# Single edits to a nanobody against a bacteriophage protein

The target was a bacteriophage protein from Mycobacteriaceae, and the surface covered by the nanobody binder consisted of several strands and two neighbouring loops.

Target sequence, possibly one domain of the protein: MQTPTEFRVWYTHQVPGKAWEQSVPDPATGQAILDAIYSVALFQFENNMIPDYANAGGVTYLDEDGNWYEYDPEDWV

Starting nanobody: QLQLVESGGGLVQAGGSMRLSCAASRNVAKFFVGWHRQAPGKQRELVAKIRKSETTYADSVKGRFTISRDNTKNTVYLQMNSLKVEDTAVYYCAAFDPVELDDYWGQGTQVTVSS

Predicted complex (target, then binder):
């Protein structure tokens, strides 16, 4: 049984590339932040403010054994 | 602790084809893997990336370049067709671990397209 002890949201404007990350209290908060970032990135691309749209982001969680995993909402229904 | 080694670069005439290979030192099936390029005096740019079965291409190469991978060989390929002089660049293989947020870069391979 997985027992999350911490959540993080991450984003990079270009994959592969350096990713920004931030702790969040729950995955819904992480996803809301990501949705806002994606909206801004799409706006920038559509208005020729950035040259491409090769971004990615996600939420990860830390289990009780100290291992990080991708958070997939389907696994937590 | 992931090493990436590019091969397959060289000189090719415009209109020609070339295939780049990127050998990874371990399994990268869960990673984003891709190709970037840098022409002299320009910024490095994404050419193509693959994660699982999802691929993304720069607009300048769509329809001409194809990224693929063979997870049994830990190798990612870039098939480049209908090459143009403006495709001349150093091509870098790169990988990104979406869990550990680590990126890895190869040393690059030169591709030169002559007219």
């Amino acid at each position: 049984m997985q027992t999350p002890t911490e959540f993080r949201v991450w984003y990079t404007h270009q994959v592969p590339g350096k990713a920004w990350e931030q702790s969040v209290p729950d995955p819904a908060t992480g996803q809301a932040i990501l949705d806002a970032i994606y909206s801004v990135a799409l706006f920038q691309f559509e208005n020729n403010m950035i040259p491409d749209y090769a971004n990615a982001g996600g939420v990860t969680y830390l289990d009780e054994d100290g291992n990080w995993y991708e958070y997939d909402p389907e696994d937590w229904v | 602790q992931l090493q990436l080694v590019e091969s397959g670069g060289g000189l090719v005439q415009a209109g020609g084809s070339m295939r780049l290979s990127c050998a990874a030192s371990r399994n990268v099936a869960k990673f984003f893997v891709g190709w970037h390029r840098q022409a002299p005096g320009k910024q490095r740019e994404l050419v193509a990336k693959i994660r699982k079965s999802e691929t993304t291409y720069a607009d300048s190469v769509k329809g001409r370049f194809t990224i693929s991978r063979d997870n049994t060989k830990n190798t990612v390929y870039l098939q480049m067709n209908s090459l143009k002089v403006e495709d001349t660049a150093v091509y870098y293989c790169a990988a990104f671990d979406p869990v550990e947020l680590d990126d890895y870069w190869g040393q690059g391979t030169q591709v030169t397209v002559s007219s």

On the target, the strands presented R8, W10, E21, A56, T60, W68, Y69 and E70. One loop supplied Q14, V15, P16, G17, K18 and A19, and the other D52, Y53 and A54. Residues are numbered sequentially along each chain, without an antibody numbering scheme.

All structures and effects on binding described here were computed, and none was measured. Each trial made one edit to the incumbent, the best design up to that point. The first incumbent was the starting nanobody, whose placement on the target was uncertain.

Trial 1. F96N, in CDR3, scored below the starting design. A large aromatic side chain became a small polar amide. Neither design could be placed reliably on the target, so no contacts explained the difference. F96 stayed.

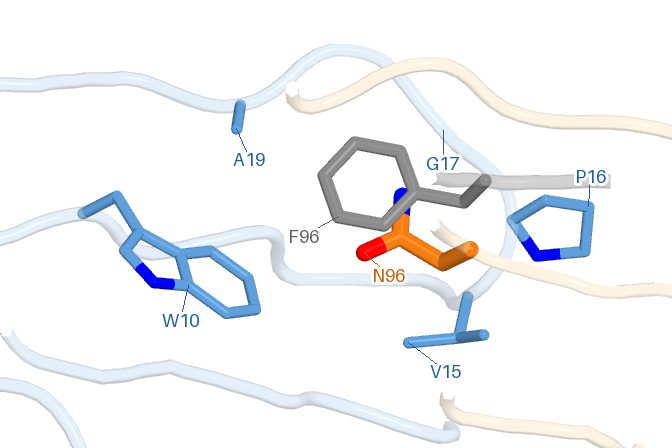
F96N is shown with target W10, V15, P16, G17 and A19, the old side chain in gray, the new one in orange and the target's residues in blue. Throughout, dashed lines are the polar contacts of just the one model drawn; only those that persist from model to model count as bonds in the text.

Trial 2. F32Y, in CDR1, outperformed the incumbent in silico. Where the phenylalanine design had lacked a dependable position, the variant settled with Y32 against target W10, V15 and A56. An aromatic ring plausibly suited this hydrophobic patch, though without earlier contacts to compare, the part played by the added hydroxyl was unclear. F32Y was carried forward.

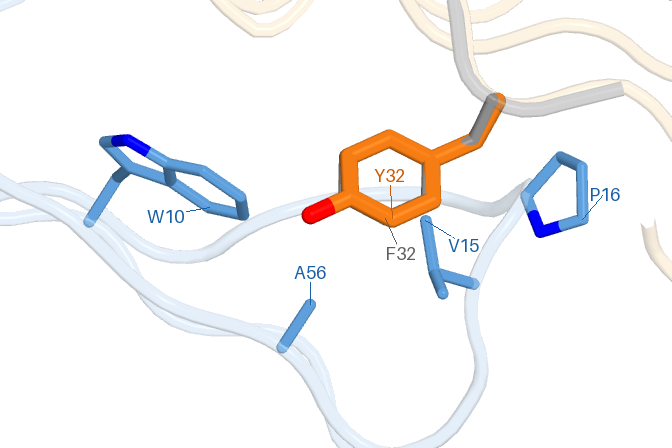
F32Y is shown with target W10, V15, P16 and A56.

Trial 3. Y32M, at the same CDR1 position, was predicted to be harmful. The tyrosine had rested on target W10, V15 and A56, whereas with methionine the nanobody's placement became uncertain. Methionine is hydrophobic but flexible, which suggested that the patch called for the flat, rigid shape of a ring. Y32 was kept.

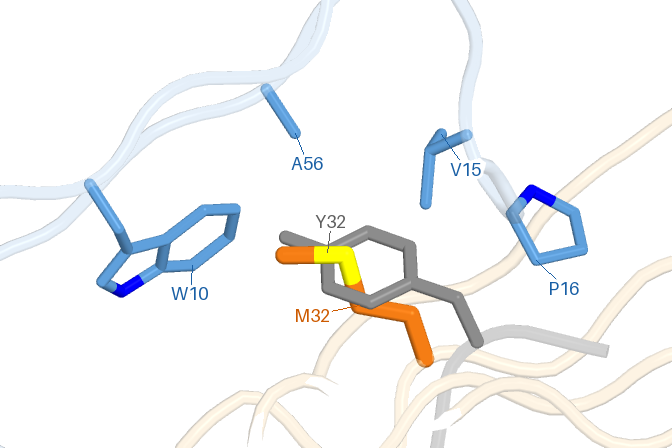
Y32M is shown with target W10, V15, P16 and A56.

Trial 4. E54G, in CDR2, scored far below the incumbent. Binder E54 had made no consistent contact with the target, yet the variant could not be positioned with confidence, so the contacts did not explain the loss. One possibility was that glycine, with its freer backbone, loosened the CDR2 loop. The edit was dropped.

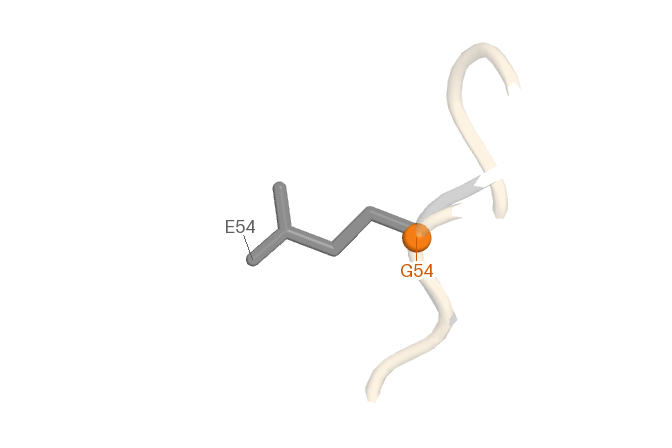
E54G is shown with the variant laid onto the earlier design's pose, and no target residue is close enough to be drawn.

Trial 5. K49T, in CDR2, was far superior by the score. The lysine had touched target V15 and hydrogen-bonded to the backbone of target A54. Threonine instead bonded to the backbone of target V15 and lay against both V15 and P16, while binder H36 lost a contact with target Q14. A short side chain bearing a hydroxyl and a methyl group probably matched this loop, with its exposed backbone and nonpolar side chains, better than a long charged one. The incumbent became F32Y+K49T.

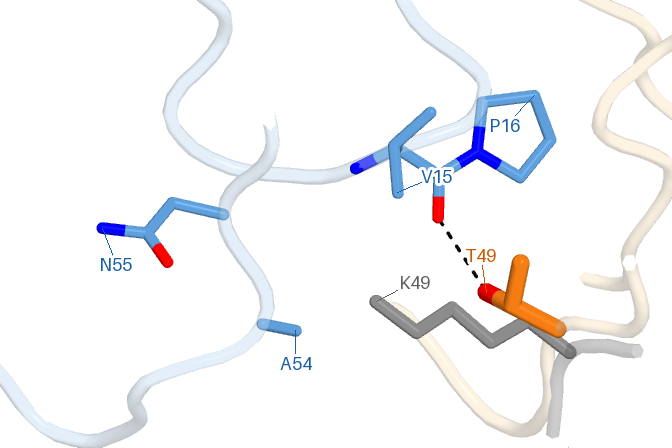
K49T is shown with target V15, P16, A54 and N55.

Trial 6. P98I, in CDR3, underperformed in silico. Proline and isoleucine both lay against target W10 and E70, so the contacts offered no reason for the decline. Proline's ring restricts the backbone and may have held CDR3 in a shape that fitted the strands. P98 remained.

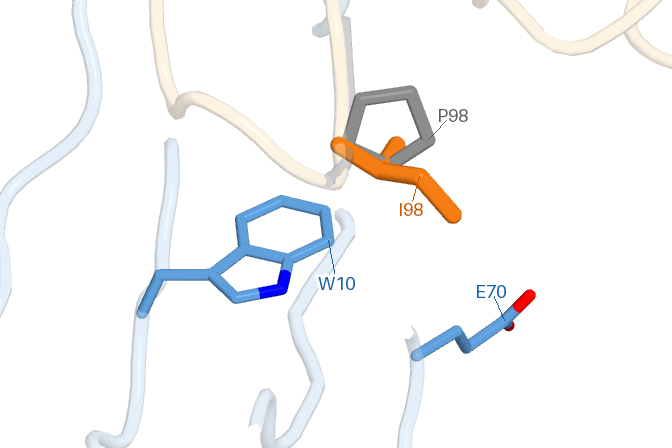
P98I is shown with target W10 and E70.

Trial 7. Y32M, now made in CDR1 of the design containing T49, scored far below the incumbent. The ring's contacts with target W10, V15 and A56 again gave way to an unreliable model of the complex. The gain in CDR2 apparently could not make up for a missing aromatic side chain here, and the edit was discarded.

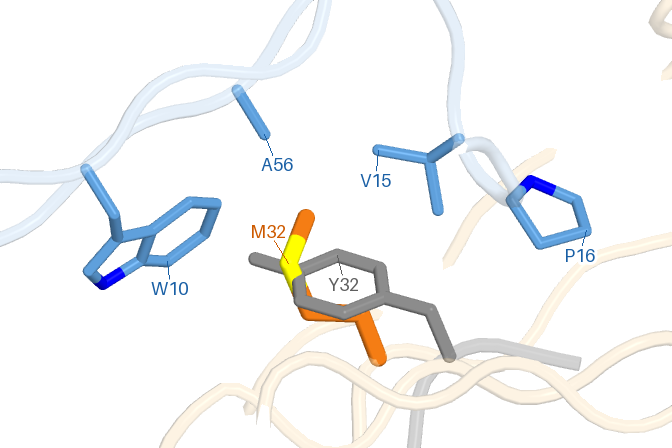
Y32M is shown with target W10, V15, P16 and A56.

Trial 8. R51K, in CDR2, was predicted to be very harmful. Arginine had formed a salt bridge with target E70, but lysine found no lasting partner. Binder H36 and T49 also lost their hydrogen bonds to the backbone of target P16 and V15, respectively, and T49 came away from P16. A new backbone hydrogen bond between binder P98 and target W10 did not compensate. Since the charge was unchanged, arginine's longer reach and broad guanidinium group were probably what mattered. R51 was retained.

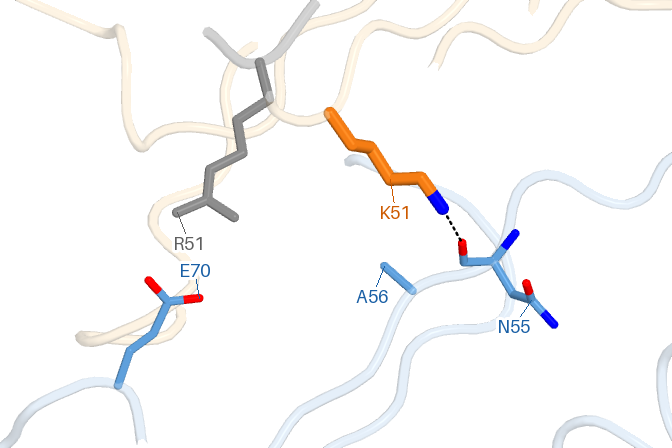
R51K is shown with target N55, A56 and E70.

Trial 9. T56Y, in CDR2, scored above the incumbent. Threonine had not engaged the target consistently, whereas tyrosine leaned on target A54. The larger side chain seemed to span a gap to that loop and cover a little more nonpolar surface. The incumbent became F32Y+K49T+T56Y.

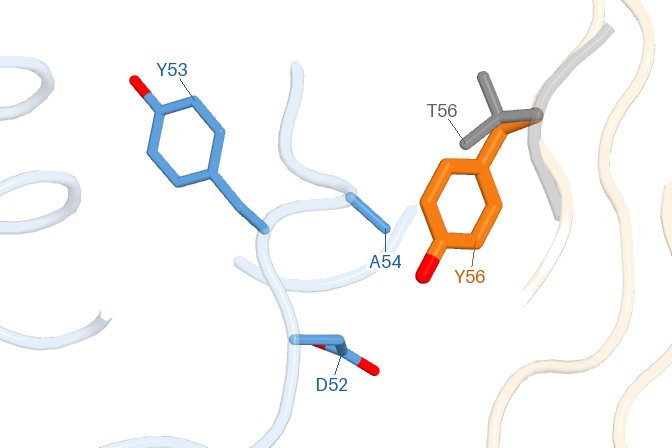
T56Y is shown with target D52, Y53 and A54.

Trial 10. D103R, in CDR3, was far inferior by the score. Aspartate had lain against target G17 and K18, and arginine touched both as well as P16. Elsewhere, binder T49 lost its hydrogen bond and packing with target V15, and binder H36 moved its hydrogen bond from the backbone of target P16 to that of V15. Binder P98 gained a backbone hydrogen bond with target W10, and binder V99 reached target Y69. Despite these additions, exchanging a small acid for a bulky positive group beside target K18 was probably unfavorable and appeared to disturb the fit around the loop. D103 stayed.

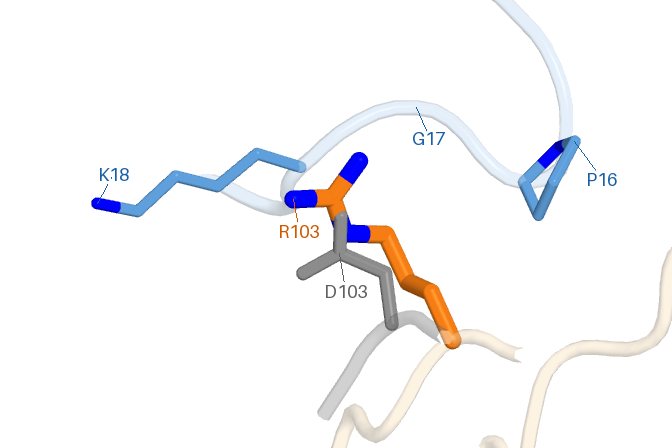
D103R is shown with target P16, G17 and K18.

Trial 11. L101I, in CDR3, was predicted to be harmless, scoring about level with the incumbent. Both isomers sat against target R8, W10 and E21. Binder P98 picked up a backbone hydrogen bond with target W10, while binder V99 lost its contact with target E70. The site seemed to accept a hydrophobic side chain of this size with either branching pattern. With no clear gain, L101 was kept.

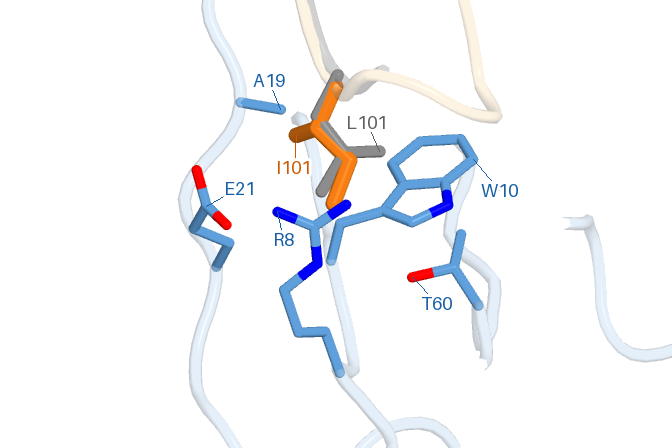
L101I is shown with target R8, W10, A19, E21 and T60.

Trial 12. F96I, in CDR3, underperformed by a wide margin in silico. Phenylalanine had nestled among target W10, V15, P16 and A19, but isoleucine reached only P16. Binder T49 also lost its contact with target P16. The broad ring probably filled the space between strand and loop in a way that a smaller, branched side chain could not. The incumbent stood.

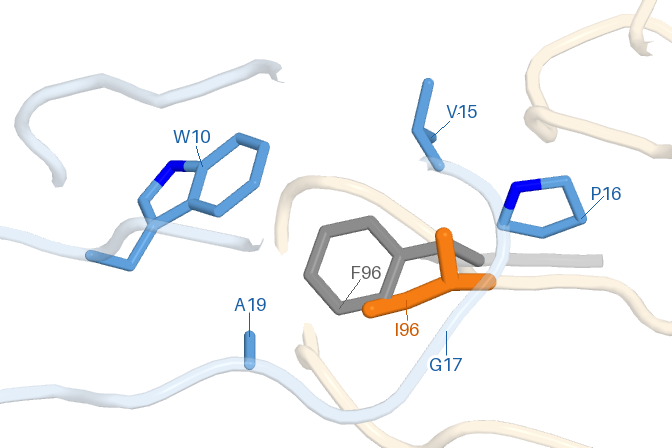
F96I is shown with target W10, V15, P16, G17 and A19.

Trial 13. Y32F, which restored the starting residue in CDR1, scored about the same as the incumbent. Phenylalanine kept tyrosine's contacts with target V15 and A56 and gave up the one with W10. The hydroxyl had been predicted to help in the starting design but appeared dispensable in one that also carried T49 and Y56. Together with the methionine results, this pointed to the ring as the main requirement, and it showed how an edit's value can depend on the rest of the binder. The incumbent kept Y32.

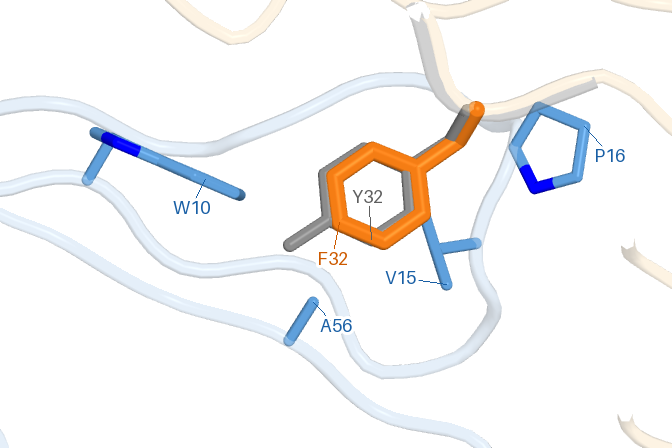
Y32F is shown with target W10, V15, P16 and A56.

Trial 14. F96V, in CDR3, was predicted to be strongly harmful. Phenylalanine had bridged target W10, V15, P16 and A19, and with valine the nanobody no longer had a trustworthy placement. Valine is smaller still than isoleucine, and the result agreed with the inference that this position needed a large, flat side chain, which asparagine had also lacked. F96 was retained.

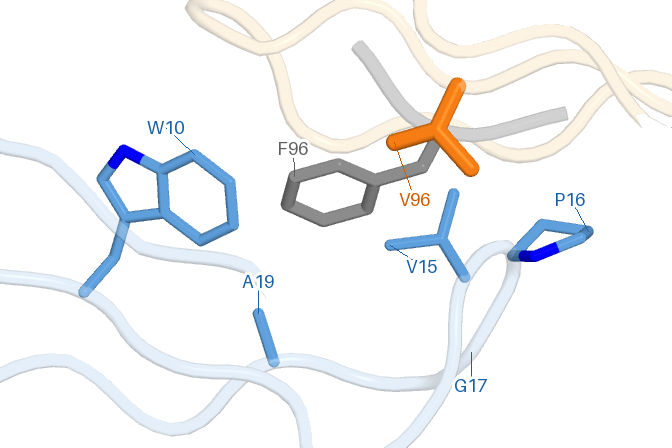
F96V is shown with target W10, V15, P16, G17 and A19.

Trial 15. P98E, in CDR3, was inferior by the score. Proline had touched target W10 and E70, whereas glutamate kept the W10 contact but brought its negative charge close to E70. Target E70 lost both its salt bridge with binder R51 and its contact with binder V99. In exchange, V99 met target Y69, and binder E100 gained a backbone hydrogen bond with target R8. Charge repulsion was a likely cost, although the decline with uncharged isoleucine suggested that losing proline's rigidity mattered too. The edit was not kept.

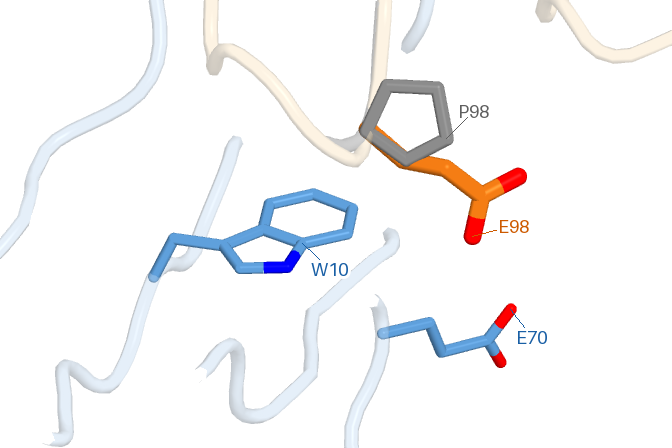
P98E is shown with target W10 and E70.

Trial 16. D103S, in CDR3, scored far below the incumbent. Aspartate had sat against target G17 and K18, which serine merely grazed. Both serine and arginine had removed a negative charge from beside target K18, so electrostatic attraction was a plausible common explanation, although no salt bridge was modelled there. D103 remained.

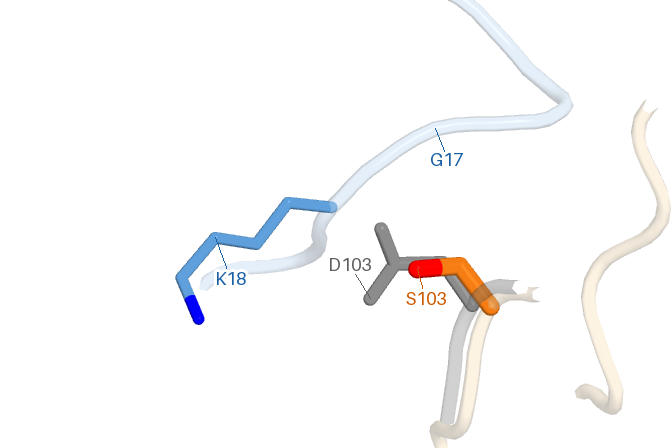
D103S is shown with target G17 and K18.

The best design overall was F32Y+K49T+T56Y. It scored far above the starting nanobody, and its interface was predicted with confidence.

Final nanobody: QLQLVESGGGLVQAGGSMRLSCAASRNVAKFYVGWHRQAPGKQRELVATIRKSETYYADSVKGRFTISRDNTKNTVYLQMNSLKVEDTAVYYCAAFDPVELDDYWGQGTQVTVSS

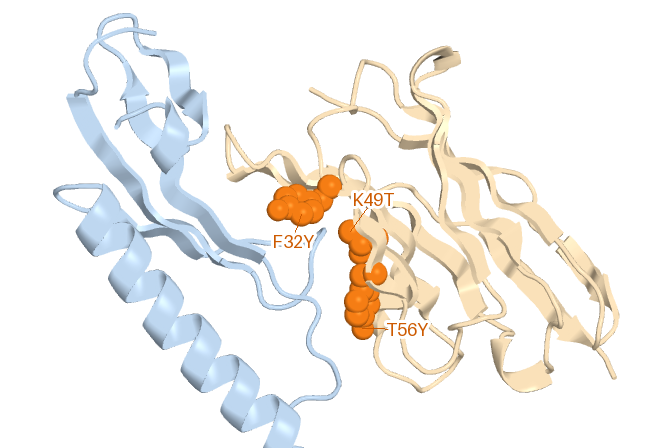
The whole final complex is shown with the target in pale blue, the binder in pale orange and the side chains changed by F32Y+K49T+T56Y as orange spheres.

Against this target, the predictions favored aromatic rings over the hydrophobic patch around W10 and V15. Binder position 96 did best with phenylalanine, which also reached target P16 and A19. Binder position 32 did well with tyrosine, and phenylalanine served about equally in the final design. Beside these rings, the predictions preferred proline at binder position 98 and accepted leucine or isoleucine at 101.

Around that core, they favored a small polar threonine at binder position 49 to bond with the backbone of target V15, arginine at 51 to pair with target E70, tyrosine at 56 to reach target A54, and aspartate at 103 next to target K18. Binder H36, L46 and A94 also met the target loop at Q14 or P16, and binder V99 met target R8, W68 and E70, but these positions were never edited and their preferences remained untested.

The predictions disfavored the non-aromatic replacements tried at binder positions 32 and 96, lysine at 49 or 51, isoleucine or glutamate at 98, and loss of the acid at 103. They also disfavored glycine at binder position 54, even though the glutamate it replaced had no regular partner on the target.